Side chains at a nanobody interface with YcgR

An aspartate in a loop, offering its carboxylate amid leucines and basic residues, is the most distinctive feature of the site considered here. The target is the flagellar brake protein YcgR from Thauera aminoaromatica, and the binder is a 121-residue nanobody.

Target sequence: MAELSTPSPASPAPLDGGRGDELEKFTLRGARQILQLLQDLITHRGLITAHTGGGHSFMTAVLKVDEERGRVVLDPSPDPQANRRALAAPRLTCVTQLDGIRIQFPLVGLGEGQDKGRPALFAPLPAEMLRLQRREFYRLQVPLAHELSCLLKAEDLARKPVEVSARVIDIGAGGVAVVVPTGAAEFVIGGTLPACRLALPDGEPIELDLEVRNLNRQTQRNGTEQLRVGLRFAALPRAADTRIQRYIFKTERALNAKARGGL

Starting nanobody: QVQLVESGGGMVQPGGSLRLSCAASGATFRIMAMSWVRRAPGKGPEWVSYIASVGGSLAYADSVKGRFTISRDNAKNTLYLQMNSLKPEDTALYYCARDQDMWDTGKFDIWGQGTQVTVSS

The two are predicted to dock like this:
Amino acid sequence: MAELSTPSPASPAPLDGGRGDELEKFTLRGARQILQLLQDLITHRGLITAHTGGGHSFMTAVLKVDEERGRVVLDPSPDPQANRRALAAPRLTCVTQLDGIRIQFPLVGLGEGQDKGRPALFAPLPAEMLRLQRREFYRLQVPLAHELSCLLKAEDLARKPVEVSARVIDIGAGGVAVVVPTGAAEFVIGGTLPACRLALPDGEPIELDLEVRNLNRQTQRNGTEQLRVGLRFAALPRAADTRIQRYIFKTERALNAKARGGL
Amino acid sequence: QVQLVESGGGMVQPGGSLRLSCAASGATFRIMAMSWVRRAPGKGPEWVSYIASVGGSLAYADSVKGRFTISRDNAKNTLYLQMNSLKPEDTALYYCARDQDMWDTGKFDIWGQGTQVTVSS
């Protein structure tokens, strides 16, 4: 049985579809832009994790862009089973990093063959490529001691206004995740929560509009049911964005200092 | 900066075997397309074998196909050439080299010092 059935600890996972709308503004679709980014990967000798589905992946690299035929040339795996899985997959999701920038792109129509007498994998040029800086995908895990909260202005099942104080568990440039008791309010994916208040440790709470992006039910060890709500910032004023980025930066530095022995 | 150091050369009789190693050091050994190149006495350089960055794409000169095997261990930053059924005409100084182009071989920007292989009775 192939040992590639699970990703290695160092293999980056693809960003999931729950963030697809948030990622659209970072998606390159111009043919010239795509060709240049692929060439940059070749020039910088980028190592690529290609995900074939079912938790399987293999390492590869772009060896050449064949612009004349409109295709990329990939280094096959030395493991024949990984190559067979790749060829059977309806698409590959390729993930890599270039100088701290995350790059993700699909390849469809993968085939095998030889070029100049050498085995290789071939695919048409991708129709799109994601290019993300750390800020666009990073989520800080909020320390419990900070007791970060967000006052949600939501509705109950009878569509009556209800305010819910929710603990913030992670925060990034594009949104937060919070937890609330099950039944505290009705949340609908795609629904908007206007005029919510995010309480950061420094200064007055931030008023912001939130959009519900995902919902996950959880049962705590004591049997209590809670709901994890993924929330996107619908429109974030520059001043609010600055405060959020400052909080993330300051907290990350403080956590790193504790990890180095409380210097 | 990458440095390449070959080892494993020596004297063998015709039909014998040797395994050459190329140890790479430096900050950028993540992925390199690599070749073995040899120089026989009084002759110019002759490309011997190529291996792509992950090791799935390989190529050999016609003169060594079936007798030589190129491989790499990226965890150890090491390139190998297993040479079997050696012939007197394989006598040469063997170099490992980084291919400047990850696909089209023949332009090498980093070289090792070479290791001597001598095949004689």

All structures and effects on binding are computed rather than measured. Residues are numbered sequentially along each chain, not by an antibody scheme. Mutations are always in the binder, and each variant is built on the best design so far, called the working design.

1. Relative to the starting design, S53A weakens the predicted association with the target. The mutation removes a hydroxyl from CDR2, but neither version settles into a reliable pose, so contacts cannot explain the loss. Serine stays.

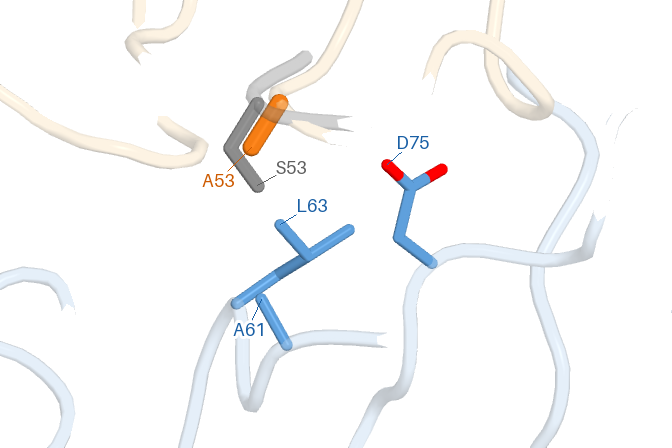
S53A near target A61, L63 and D75, with the old side chain gray, the new one orange and target residues blue. In every panel, a dashed line is a polar contact in that particular model; the discussion ignores those that don't recur across predictions.

2. Predicted binding with S53R worsens. A long, positive side chain does not help at this CDR2 position either, and there is still no dependable pose to interpret.

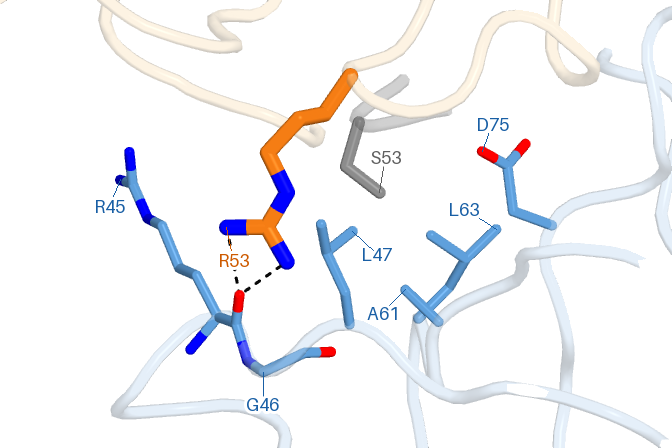
S53R with target R45, L47, L63 and D75.

3. For V54N, the computed verdict is an impaired binder. A polar amide replaces a branched hydrophobic group in CDR2. Lost nonpolar surface may matter, though the binder's placement is uncertain before and after. Valine stays.

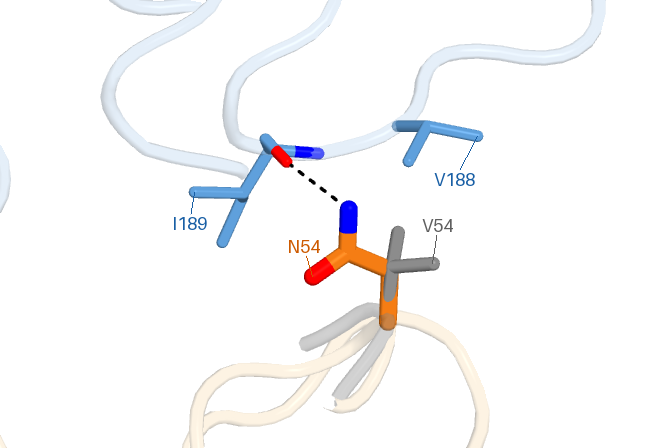
V54N with target V188 and I189, the old binder overlaid on the new pose.

4. In silico, S53P looks like a large upgrade. The nanobody now adopts a well-defined pose, with P53 against L63 on a target strand. Since alanine and arginine both fare worse than serine, the likely benefit is the proline ring, which restricts the backbone and may hold CDR2 in a suitable shape. This becomes the working design.

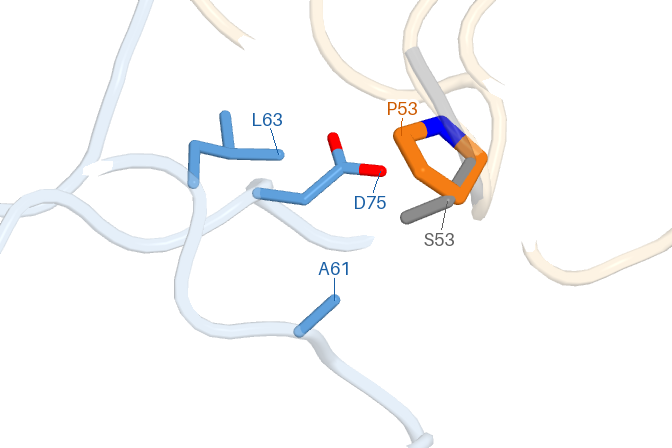
S53P with target A61, L63 and D75.

5. The binder with M102L is predicted to be comparable to the working design. In CDR3, leucine keeps methionine's packing against target I42 and R45 and adds L63, while binder D104 loses its salt bridge to target K116. Gain and loss may cancel, and methionine stays.

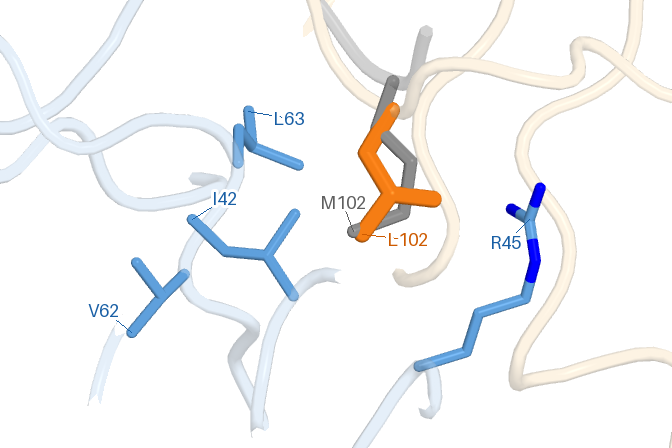
M102L with target I42, R45, V62 and L63.

6. With L58V, modelled affinity is maintained. L58 in CDR2 only grazes target G117, R118 and P119, and valine grazes just P119. Elsewhere, binder R19, V54 and S57 gain packing while R30, I31 and A52 lose some, apparently an even trade. The mutation is not kept.

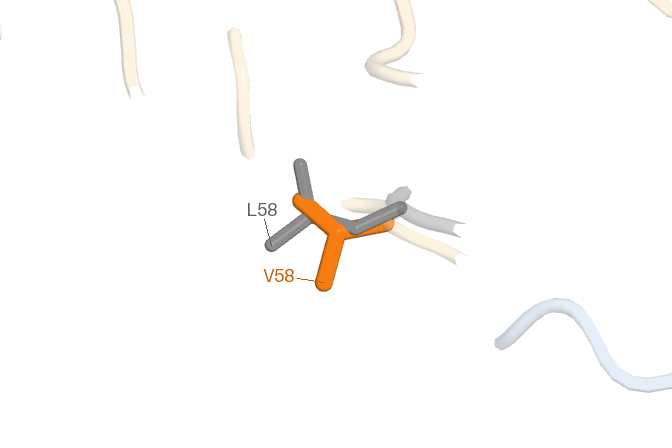
L58V, with no target residue close enough to draw.

7. Relative to the working design, M102W greatly strengthens the predicted association. Methionine lies against target I42 and R45, whereas tryptophan covers R45, A61, V62 and L63. Its broad, flat indole probably fills this largely nonpolar patch as neither methionine nor leucine can. Binder R98 also ceases to sit near the like charge of target R45, although binder P53 loses its packing on target L63 and binder W103 its hydrogen bond to target D115. W102 is carried forward.

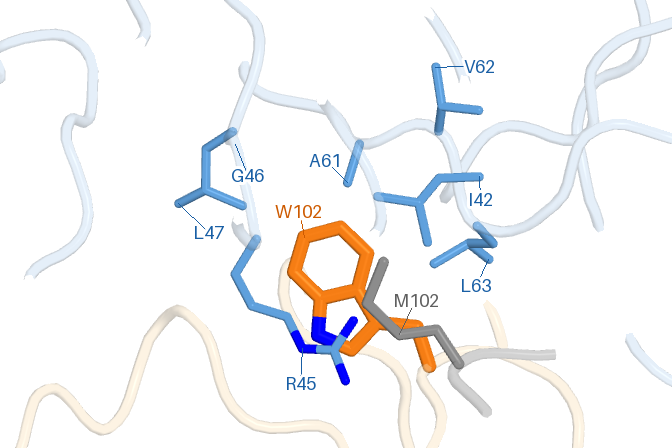
M102W with target I42, R45, A61, V62 and L63.

8. Predicted binding with A52V+P53W worsens sharply. Beforehand, A52 rests on target L63 and P53 lightly brushes target L47, L63 and D75; afterwards, no reliable pose remains. Added bulk in CDR2 or loss of the proline's constraint could be responsible, and the two mutations cannot be separated. Both are dropped.

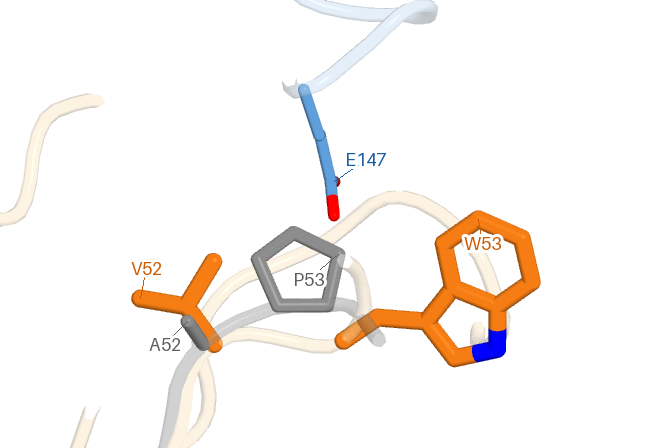
A52V+P53W with target E147, the old binder overlaid on the new pose.

9. For A27V+M32Y+L58A, the computed verdict is an equivalent binder. In CDR1, position 27 makes no lasting contact either way, while Y32 gains packing against target R45. A58 skims the same target residues as leucine. Binder R30, P53 and A75 also gain packing, so the contacts do not explain the lack of benefit. The working design is unchanged.

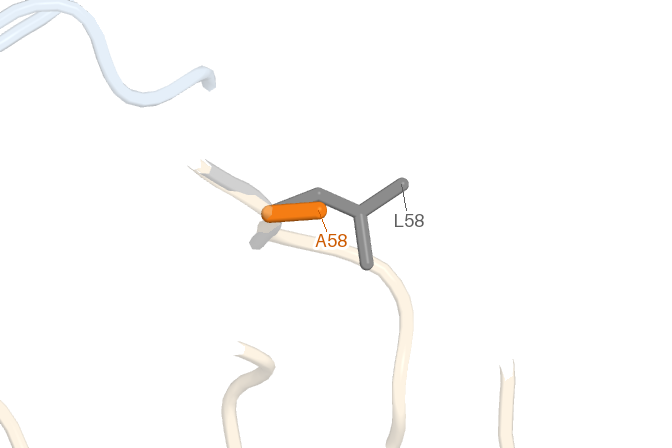
L58A, with no target residue close enough to draw.

10. In silico, M32W+A59D+W103Y looks like an upgrade. W32 lies against target R45, where methionine makes no steady contact. D59 in CDR2 keeps alanine's packing on target R118 and adds a salt bridge to it. Y103 in CDR3 gives up target V73 but retains L63, K64, D115 and R118, and gains hydrogen bonds to D115, including its backbone. An aromatic face and a carboxylate both suit arginine, and a hydroxyl suits aspartate, but no single mutation can take the credit. All three are carried forward.

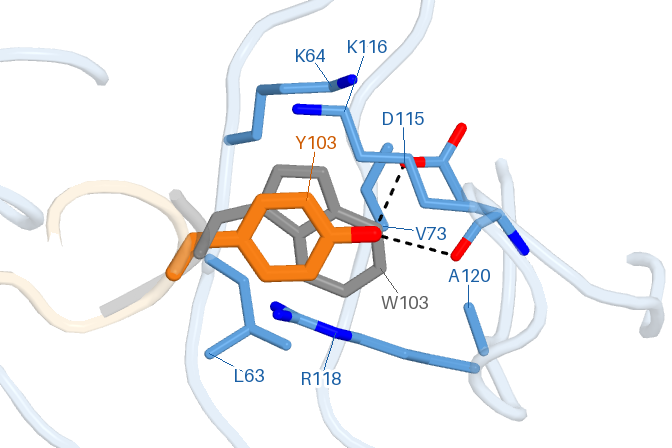
W103Y with target L63, K64, V73, D115 and R118.

11. The binder with I31T is predicted to be on a par with the working design. Threonine, also branched, preserves this CDR1 position's packing against target R45 and L47, which may explain the tolerance. Binder W32 and Y103 lose some packing at no evident cost. Isoleucine stays.

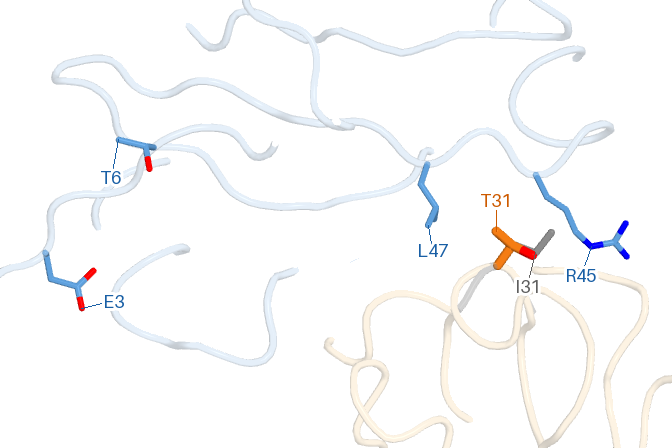
I31T with target E3, T6, R45 and L47.

12. With W32M+P53S, modelled affinity falls steeply. The defined pose is lost, and with it W32's contact with target R45 and P53's light touch on target L47, L63 and D75. Earlier designs dock with M32, so losing proline is the likelier cause, though this variant does not isolate it. Neither reversion is kept.

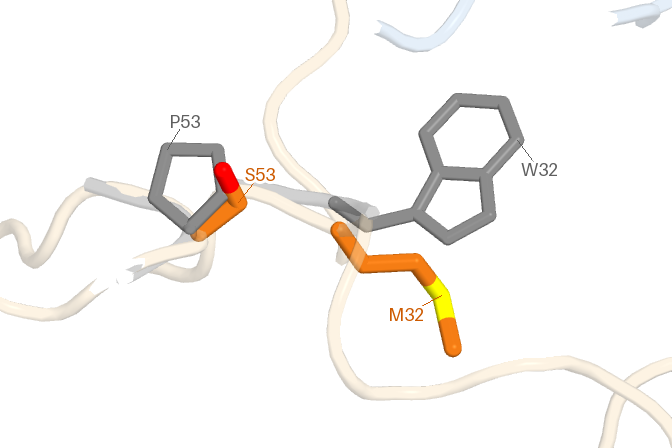
W32M+P53S, the old binder overlaid on the new pose, with no target residue close enough to draw.

13. Relative to the working design, V54R greatly weakens the predicted association. Valine nestles against target M59, T60 and D75, with a backbone hydrogen bond to D75, while the arginine variant has no dependable pose. Together with the asparagine result, this suggests a need for a compact nonpolar side chain despite the nearby acid. Valine stays.

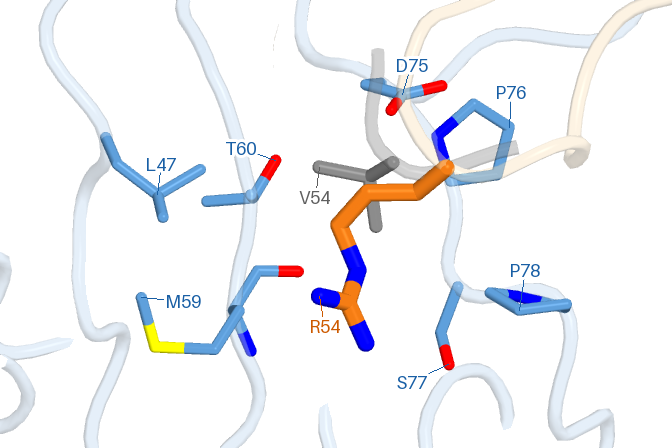
V54R with target M59, T60, D75 and P76.

14. Predicted binding with I31F+Y50W+L58E worsens greatly. In the working design, I31 contacts target R45 and L47, Y50 in CDR2 contacts target R118, and L58 sits at the rim. The variant cannot be placed reliably. Larger rings may crowd the interface, or the new charge may be unwelcome, but the effects are not separable. None is kept.

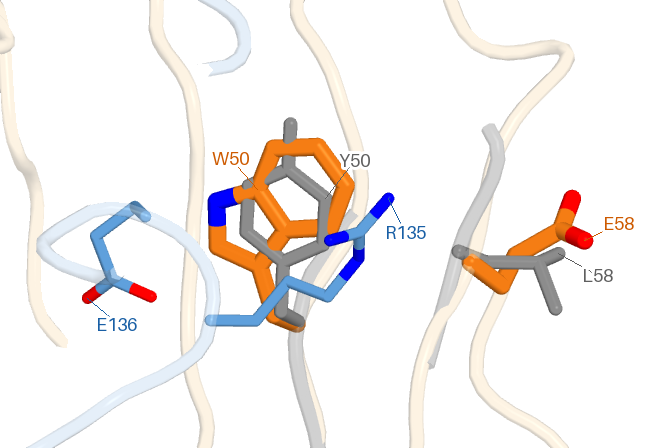
Y50W+L58E with target R135 and E136, the old binder overlaid on the new pose.

The best design overall is variant 10, which differs from the start by M32W+S53P+A59D+M102W+W103Y. It has a confidently modelled interface and is predicted to bind far better than the start.

Final sequence: QVQLVESGGGMVQPGGSLRLSCAASGATFRIWAMSWVRRAPGKGPEWVSYIAPVGGSLDYADSVKGRFTISRDNAKNTLYLQMNSLKPEDTALYYCARDQDWYDTGKFDIWGQGTQVTVSS

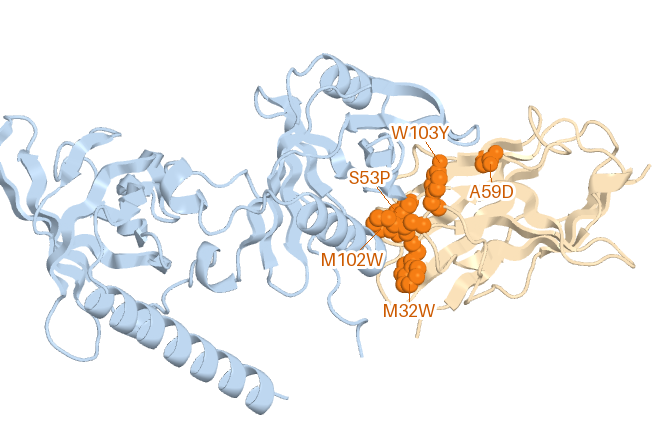
The whole final complex, with the target pale blue, the binder pale orange and side chains that differ from the start as orange spheres.

Against this target, the predictions favor a CDR2 whose backbone, from V54 through S57, hydrogen-bonds to target D75. Proline at binder position 53 appears to support that shape while making little contact itself, flanked by a small A52 and a compact, nonpolar V54. In CDR3, they favor tryptophan at 102, which in the final complex spans target I42, R45, L47 and A61 through L63. As a group, they also favor an aromatic at 32 against target R45, an acid at 59 against target R118, and tyrosine at 103 against target D115. Binder D104 adds a salt bridge to target K116.

Binder position 31 tolerates threonine and position 58 smaller nonpolar residues, without predicted gain. The changes to avoid are replacing P53, putting a polar or charged residue at 54, and the bulkier combinations A52V+P53W and I31F+Y50W+L58E.